# Editing a minibinder against ACP_3152

The target was the bacterial UPF0173 metal-dependent hydrolase ACP_3152.

Target sequence: MANLKGASVTWLGHSTVLVTTPKGTNILIDPFIEQNPKFPRDYKFPEKIDLILVTHGHFDHTADVLPMAKKYNAPVVATFELAAFFQSKGAENTVGMNIGGTFRHADVAVTQTEARHTSGIQDGDKFVYGGVPTGFVLTIDNGPVLYHSGDTTVFSDMQLIRDLYAPEFGMLPIGDHYTMGPKAAALAVKYLGIKEVLPLHFGTWPPLVGRPEELEKHLAGAGVAVHKVEPGTTLH

Starting binder sequence: MRYVTEELVREAAREAGLEDSPRYGAPAAAMPEQGPVPVEDYERWLDELPRGEAPRRLARAARRLIRRLR

In silico complex, binder last:
């Protein structure tokens, strides 16, 4: 029910998303698989993954980065410090970026954006600095402009993301507790100017109580499609 | 309001035989303790788990333990 101009977006539970461009470039965002209670059990990844994007250093966004990068020989794109961390743990190919920068790979430009969260990495019994929390804008050649916010609350500079990149489709957390809940996410949708939203980061664990129906109610009359789908669903 | 504690969650996993489950066993060391959760929110979460033997066993065990809270 989305209009993704030949691209597709597959929600794999929590904040894990696979984006496929019209030319077949596969981009995996925030791989959380083995310990993800919402990961669809029967899902099979495509034969190739071209990029892995990581929004921030928390375990529920990073847990499967290294095994997926190794299995697919895929570059890992993250902030400078988080990319350096993955390199130190054996990732063979990393791309360190930072907020406001753009990295091009094949038919997609990957822009790293601000987010309002934290990004500490737990490494054994200590936390190390994992850079700042971020989101991503994917500007796809002959395709849509997509926004994956990472973990965040609403912030007014989402209007700068709208003005600079005009994302059409947003992937936003709504679970509350660790991120914005549905009320704040509705305001984020309005600030970003997006007309389609895939809710993320809800219902994975009991405290994440926000739900897509609440977001939809806050957006009533705004002309925004809220995609209420199950993990494993591919939107086109 | 009644609350589900971390101790109840661990006992439910144990009773369901899921202590070593990556998805349903003891939380990963990187995940901080969440504190007590209202029973209503926890039961909603149980209702929303993916279909399968492990989630079904967990839900059955957890509901049994919740009934004992009263």
């Amino acid at each position: 029910m989305a209009n993704l101009k030949g691209a597709s977006v597959t929600w794999l539970g929590h904040s894990t998303v696979l984006v496929t461009t019209p030319k077949g470039t596969n981009i995996l965002i925030d791989p959380f698989i083995e310990q993800n209670p919402k990961f669809p059990r029967d899902y099979k990844f495509p034969e190739k993954i071209d990029l892995i994007l990581v929004t921030h250093g928390h375990f529920d966004h990073t847990a499967d980065v290294l095994p997926m990068a190794k299995k697919y020989n895929a570059p890992v794109v993250a902030t400078f410090e988080l990319a350096a961390f993955f390199q130190s743990k054996g990732a063979e190919n990393t791309v360190g970026m930072n907020i406001g920068g753009t990295f091009r790979h094949a038919d997609v430009a990957v822009t790293q954006t601000e987010a309002r969260h934290t990004s500490g990495i737990q490494d054994g019994d200590k936390f190390v600095y994992g850079g700042v929390p971020t989101g991503f804008v994917l500007t796809i050649d002959n395709g849509p402009v997509l926004y994956h916010s990472g973990d965040t609350t609403v912030f007014s500079d989402m209007q700068l993301i709208r003005d600079l990149y005009a994302p059409e489709f947003g992937m936003l957390p709504i679970g509350d507790h660790y991120t914005m809940g549905p009320k704040a996410a509705a305001l984020a949708v309005k600030y970003l100017g997006i007309k389609e939203v895939l809710p993320l980061h809800f219902g994975t664990w009991p405290p994440l109580v926000g739900r897509p129906e609440e977001l939809e109610k806050h957006l009533a009359g705004a002309g925004v499609a809220v995609h209420k789908v199950e993990p494993g669903t591919t939107l086109h | 309001m009644r609350y589900v504690t971390e101790e109840l969650v661990r006992e439910a996993a144990r009773e369901a035989g899921l202590e070593d489950s990556p998805r349903y066993g003891a939380p990963a060391a990187a995940m901080p303790e969440q504190g007590p959760v209202p029973v209503e929110d926890y039961e909603r979460w149980l209702d929303e788990l993916p279909r399968g033997e492990a989630p079904r066993r967990l839900a059955r065990a957890a509901r049994r333990l919740i009934r004992r809270l009263r």

All structures and binding outcomes here were computed, and none was checked by experiment.

## Design 1: A30Y, R44D, G52Q

Binder Ala30 lay against target Phe59 and Gln122, binder Arg44 against the like-charged target Arg211, and binder Gly52 grazed target Arg41. Compared with the parent, here the starting binder, the design showed a large loss of predicted affinity. It could not be placed reliably on the target. Tyrosine may have been too bulky for the alanine's space, but the edits could not be separated.

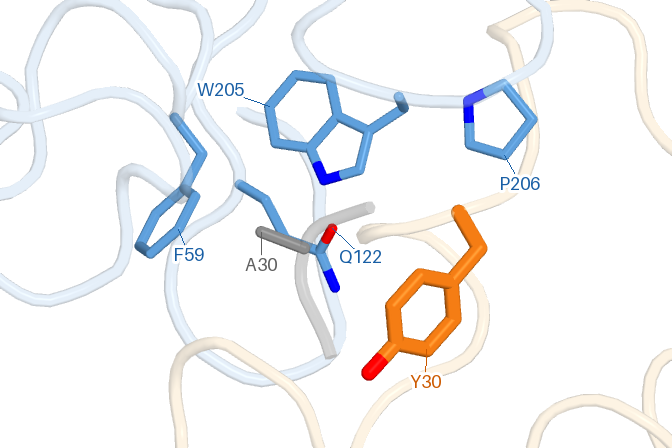
A30Y overlaid on the parent's pose, with the old side chain gray, the new one orange, and target Phe59, Gln122, Trp205 and Pro206 blue. In every panel, a dashed line is a polar contact in that particular model; the text counts only contacts that most of the models share.

## Design 2: D41W, E48K

In the binder's third helix, Asp41 touched target Val209, while Glu48 made a backbone hydrogen bond with target Lys38 and a salt bridge with target Arg211. The edits were predicted to be highly detrimental to binding relative to the parent. No dependable complex emerged. The charge reversal plausibly turned attraction into repulsion, and the large tryptophan may have contributed.

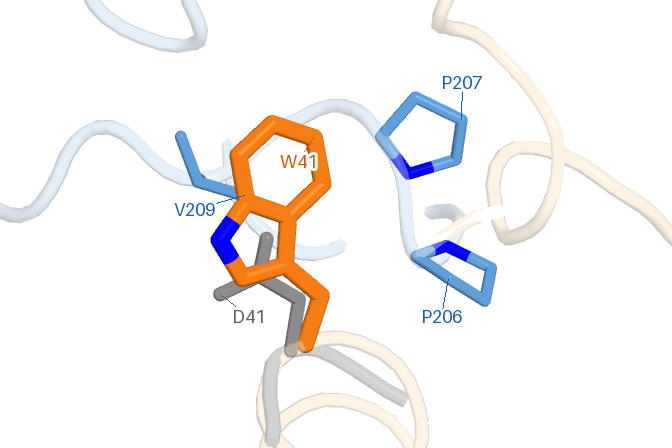
D41W overlaid on the parent's pose, with target Pro206, Pro207 and Val209.

## Design 3: A29Y, W45V

Binder Ala29, in the second helix, brushed target Gln122. Binder Trp45, in the third, hydrogen-bonded to the backbone of target Gly203 and Thr204 and rested on target Trp205 and Pro206. Modelled association was strongly disfavored relative to the parent, and the binding position became uncertain. Valine lacks tryptophan's broad ring and side-chain hydrogen-bond donor, a likely cost, although A29Y could have shared the blame.

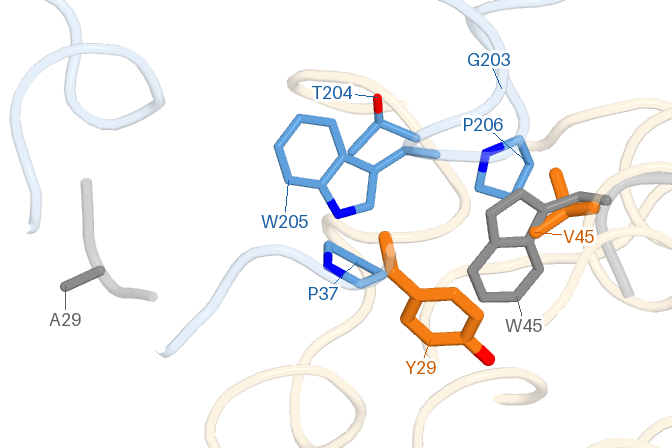
W45V and A29Y overlaid on the parent's pose, with target Pro37 and Gly203 through Pro206.

## Design 4: L8F, A29F, E33L

Binder Leu8, in the first helix, and Glu33, in a loop, had no consistent target contact, and binder Ala29 only just reached target Gln122. Under these edits, interaction with the target was predicted to be favored, and the design became the parent.

Binder Phe29 now met target Trp205, and binder Leu33 met target Pro207, while binder Phe8 stayed off the interface. Binder Ala28 and Pro32 gained backbone hydrogen bonds to target Trp205 and Tyr178, respectively, as binder Ala28 and Ala30 left target Phe59. Better nonpolar coverage of the target's Trp205 loop probably helped, though no edit was isolated.

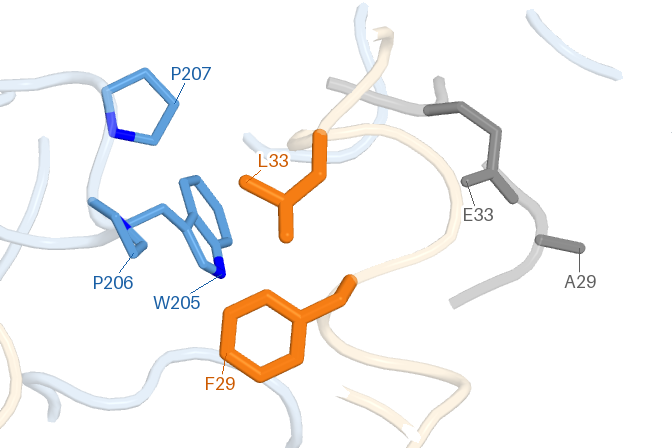
A29F and E33L with target Trp205, Pro206 and Pro207, the old binder overlaid on the new pose.

## Design 5: A28S, W45Y

Binder Ala28 had a backbone hydrogen bond to target Trp205, and binder Trp45 bonded to the backbone of target Gly203 and Thr204. In the model, the variant engaged the target less strongly than the parent did. Binder Tyr45 still lay along the target loop but lost those bonds, and binder Ser28 merely skimmed target Phe59. An aromatic ring alone apparently did not replace tryptophan, though the loss at position 28 may also have mattered.

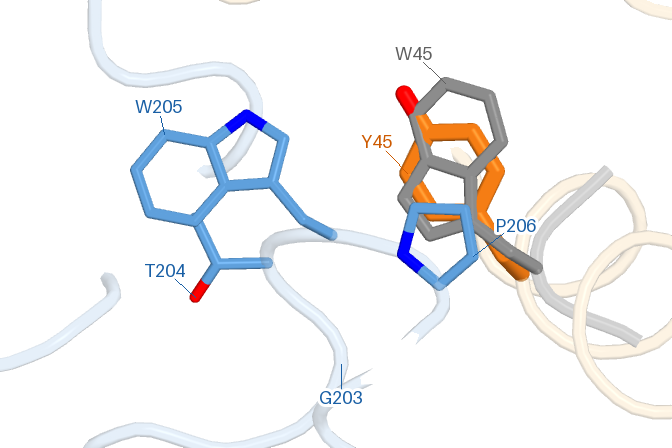
W45Y with target Gly203, Thr204, Trp205 and Pro206.

## Design 6: V37P, E48D

Binder loop residue Val37 touched target Pro206, and binder Glu48 held target Lys38 and Arg211. By the model's reckoning, the variant was a far weaker binder than the parent. The new residues kept those contacts. Elsewhere, however, binder Arg23 lost its hydrogen bond to target Phe39, and binder Pro32 lost hold of target Tyr178 and Trp205. A stiffer loop or shorter acid may have shifted the binder, at a cost that added packing on target Pro206 and Pro207 did not repay.

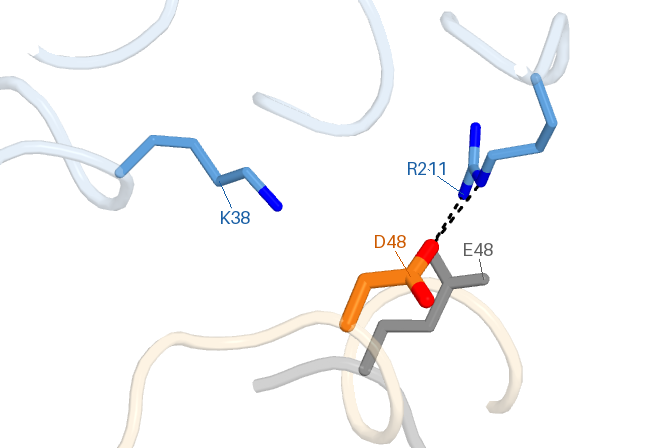
E48D with target Lys38 and Arg211.

## Design 7: S21H, P32I

Binder loop residue Ser21 had no lasting target contact. Binder Pro32, ending the second helix, touched target Phe59 and Trp205 and made a backbone hydrogen bond to target Tyr178. Compared with the parent, the design showed a gain in predicted affinity and was carried forward.

Binder Ile32 kept the contacts with target Tyr178 and Trp205, binder His21 found no partner, and binder Ala28 lost its backbone bond. The contacts did not explain the gain, though isoleucine may have fitted the target tryptophan better.

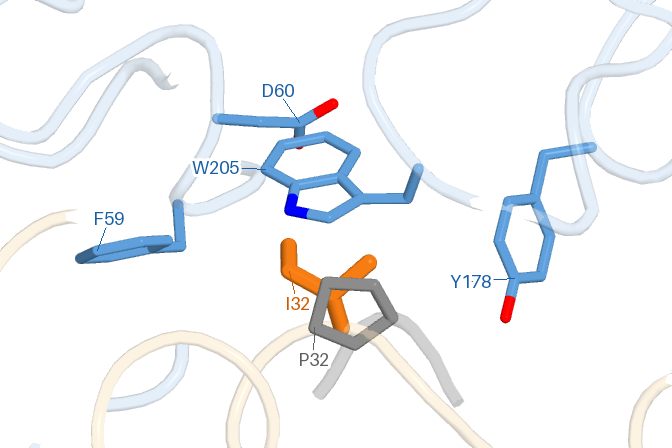
P32I with target Phe59, Asp60, Tyr178 and Trp205.

## Design 8: I32Q, V37W

Binder Ile32 engaged target Tyr178 and Trp205, and binder Val37 lay against target Pro206 and Pro207. The edits were computed to be detrimental to binding relative to the parent. Binder Gln32 still touched target Trp205 but lost the backbone bond to target Tyr178, and binder Trp37 reached nothing new. Either a polar group beside an aromatic surface or the extra bulk could have disturbed the fit.

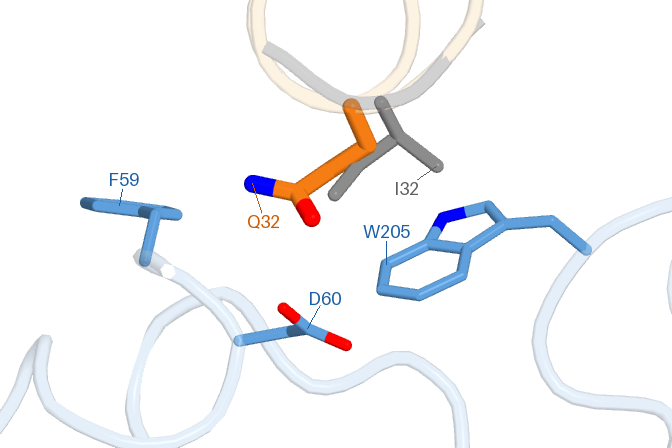
I32Q with target Phe59, Asp60 and Trp205.

## Design 9: E11A, D41R

Binder Glu11, in the first helix, had no regular target partner, and binder Asp41 touched target Val209. Predicted association was disfavored relative to the parent. Binder Arg41 kept that contact and binder Phe29 gained target Pro206, so packing did not account for the loss. The added positive charge may have been unwelcome near target Arg211.

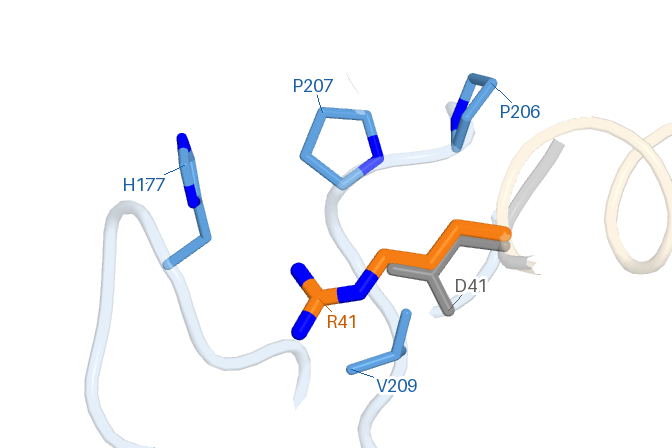
D41R with target His177, Pro206, Pro207 and Val209.

## Design 10: Y24F, M31P, R44Q

Binder Tyr24 grazed target Pro37, binder Met31 rested on target Phe59 and Gln122, and binder Arg44 sat near target Arg211. Under these edits, the modelled interaction was disfavored. Binder Phe24 settled against target Pro37 and binder Gln44 removed the like-charge pairing, but binder Pro31 no longer reached target Gln122. Proline may also have strained the second helix, outweighing the local gains.

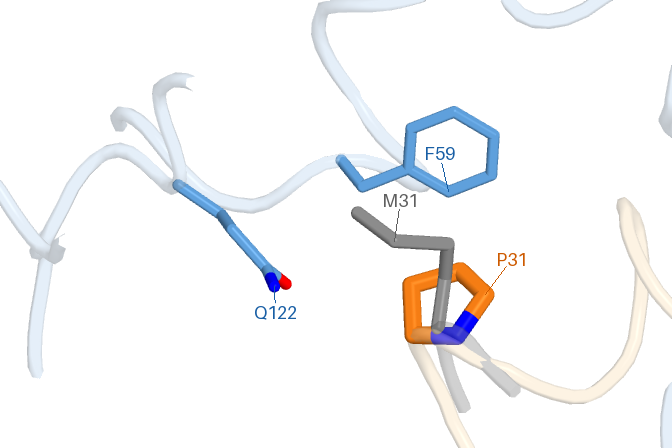
M31P with target Phe59 and Gln122.

## Design 11: V37L, W45M

Binder Val37 contacted target Pro206 and Pro207, and binder Trp45 held the target loop from Gly203 to Pro206. The variant was predicted to engage the target much less strongly than the parent did. No trustworthy bound arrangement was found. Methionine is nonpolar but offers neither a flat ring nor a side-chain donor, which again suggested a need for tryptophan, with V37L as a possible contributor.

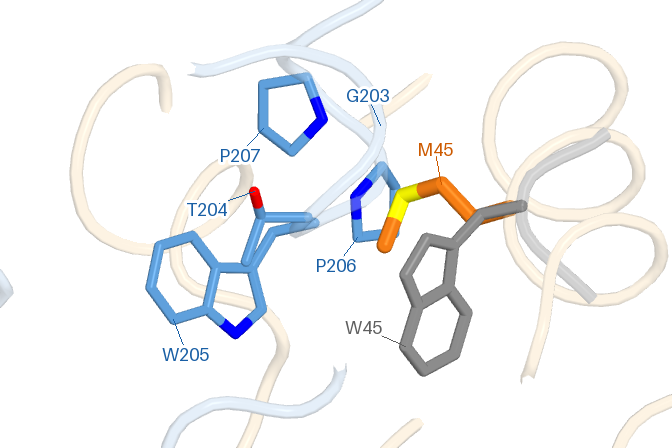
W45M overlaid on the parent's pose, with target Gly203 through Pro207.

## Design 12: I32P, Y42F

Binder Ile32 contacted target Tyr178 and Trp205, and binder Tyr42, in the third helix, leaned on target Pro206. The model judged the variant a weaker binder than the parent. The new residues kept the same partners, leaving no obvious cause. Together with design 7, the result was consistent with a preference for isoleucine over proline, although each comparison included another edit.

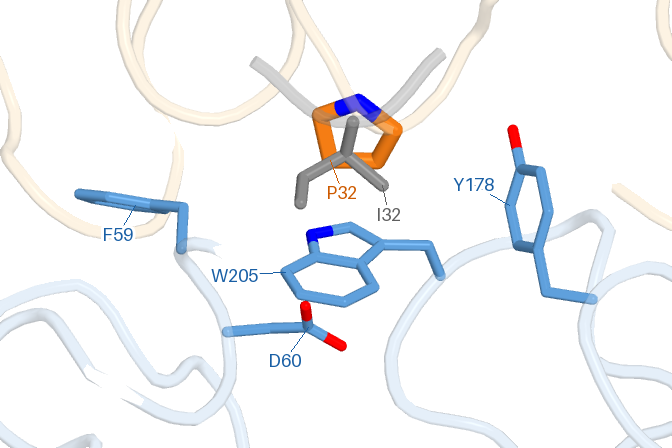
I32P with target Phe59, Asp60, Tyr178 and Trp205.

## Design 13: F29A, I32P, L33E

These edits restored starting residues where binder Phe29 and Ile32 covered target Trp205 and binder Leu33 covered target Pro207. Compared with the parent, the design showed a large loss of computed affinity. Binder Ala29 and Glu33 gave up those nonpolar contacts. Binder Glu33 took over the backbone bond to target Tyr178, and binder Ala30 returned to target Phe59. These seemed poor substitutes for hydrophobic coverage of the target loop.

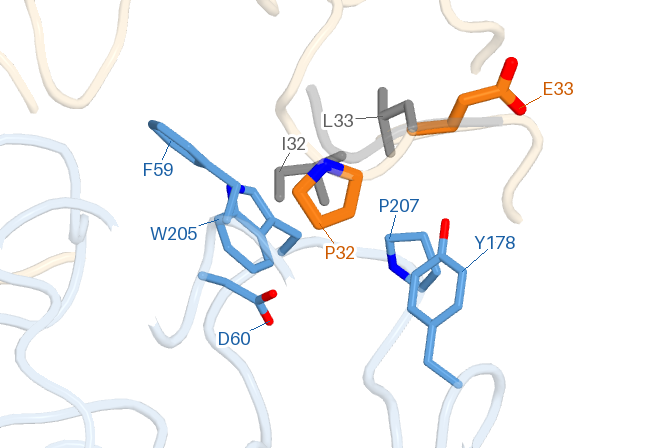
I32P and L33E with target Phe59, Asp60, Tyr178, Trp205 and Pro207.

## Design 14: R23N, Y24H

Binder loop residue Arg23 hydrogen-bonded to the backbone of target Glu34, Asn36 and Phe39 and lay along target Gln35 to Pro37. Binder Tyr24 brushed target Pro37. The edits were predicted to be very detrimental to binding relative to the parent. Binder Asn23 kept only the bond to target Glu34 and contact with target Pro37, and binder His24 had no stable partner. Asparagine was probably too short to span this target loop.

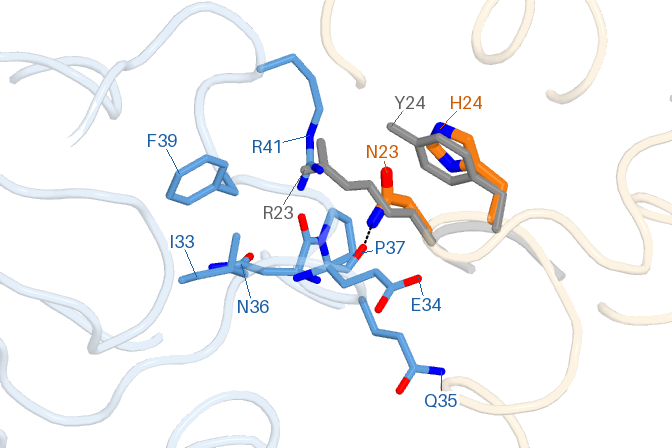
R23N and Y24H with target Ile33 through Pro37, Phe39 and Arg41.

## Design 15: Y3F, R23E, W45Y

Binder Tyr3 lay off the interface. Binder Arg23 bonded to the target backbone near the like-charged target Arg41, and binder Trp45 bonded to target Gly203 and Thr204. Computed association was heavily disfavored relative to the parent. Binder Glu23 formed a salt bridge with target Arg41, but neither it nor binder Tyr45 kept the hydrogen bonds to the target backbone. Glutamate cannot donate to backbone carbonyls, and the new charge pair apparently fell short of the combined losses.

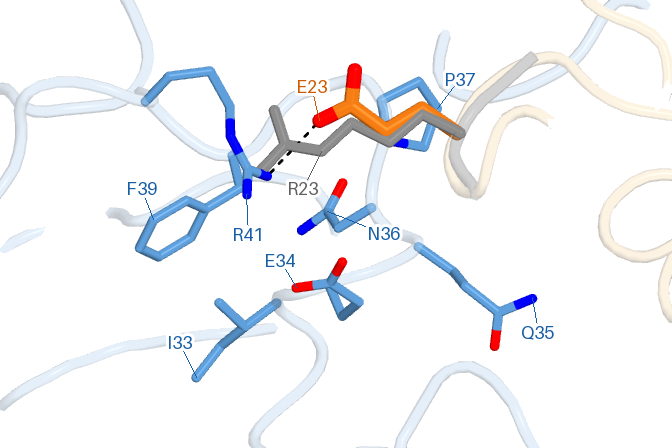
R23E with target Ile33 through Pro37, Phe39 and Arg41.

## Design 16: E6K, Y42M

Binder Glu6, in the first helix, made no persistent target contact, and binder Tyr42 touched target Pro206. In the model, the variant engaged the target more strongly than the parent did, and it became the new parent. Binder Met42 stayed on target Pro206, binder Val37 left it, and binder Lys6 remained unengaged. Flexible methionine may have fitted the proline ring better, but the contacts did not establish which edit helped.

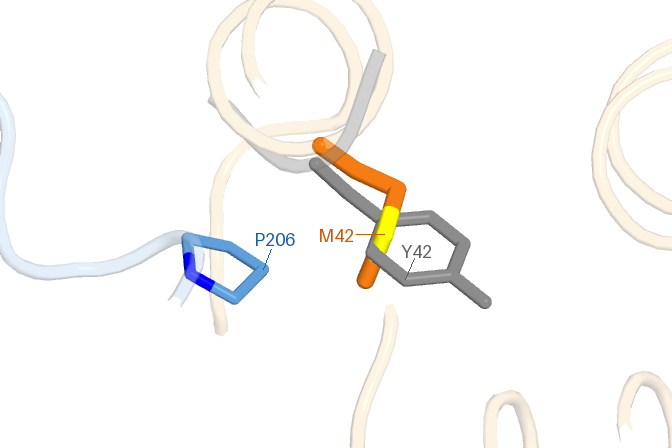
Y42M with target Pro206.

## Design 17: I32V, L33Q, R44K

Binder Ile32 met target Tyr178 and Trp205, binder Leu33 met target Pro207, and binder Arg44 lay against target Arg211. By the model's reckoning, the variant was a weaker binder than the parent. Binder Val32 and Lys44 kept their partners, but binder Gln33 left target Pro207 and only grazed target Tyr178. Losing the leucine's nonpolar contact was a plausible cause, though it was not tested alone.

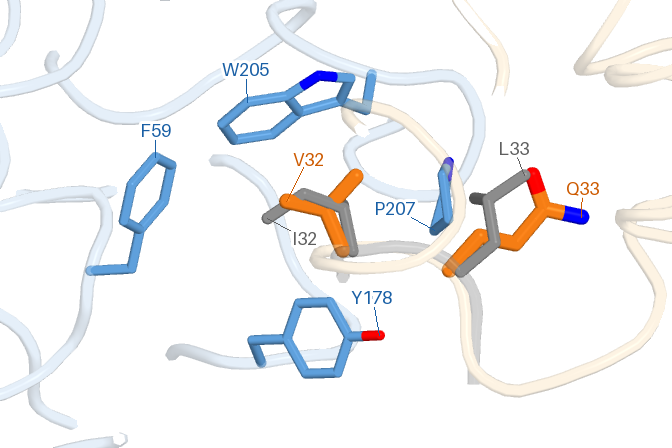
I32V and L33Q with target Phe59, Tyr178, Trp205 and Pro207.

## The final binder and what the target wanted

Design 16 was the best overall, with far better predicted binding than the start. It carried E6K, L8F, S21H, A29F, P32I, E33L and Y42M.

Final sequence: MRYVTKEFVREAAREAGLEDHPRYGAPAFAMILQGPVPVEDMERWLDELPRGEAPRRLARAARRLIRRLR

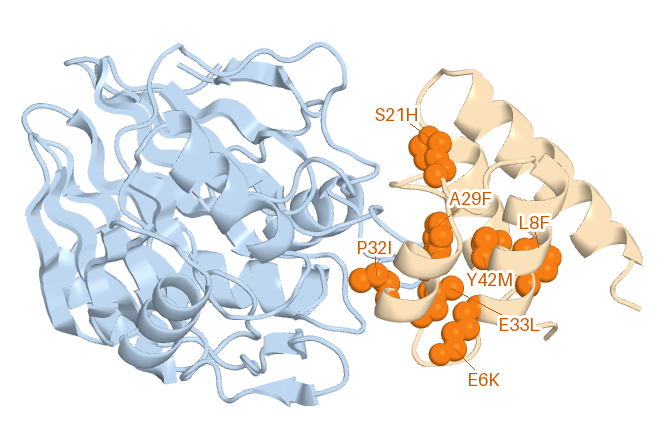
The final complex, with the target pale blue, the binder pale orange and side chains that differ from the start as orange spheres.

The predictions favored nonpolar coverage of an exposed target loop: binder Phe29 and Ile32 on target Trp205, binder Met42 on target Pro206, and binder Leu33 on target Pro207. They also favored side chains that could donate hydrogen bonds to the target's loop backbones, namely tryptophan at binder position 45 and arginine at 23. The best design retained binder Met31 on target Phe59 and Gln122, binder Asp41 beside target Val209, and binder Glu48 paired with target Arg211.

The predictions argued against replacing binder Trp45 or Arg23, putting polar residues at binder positions 32 or 33, introducing proline at 31 or 37, and shortening or reversing the acid at 48. Designs that removed the like-charge pairings of binder Arg23 or Arg44 also fared worse. Because every design combined edits, these preferences for individual positions remained inferences.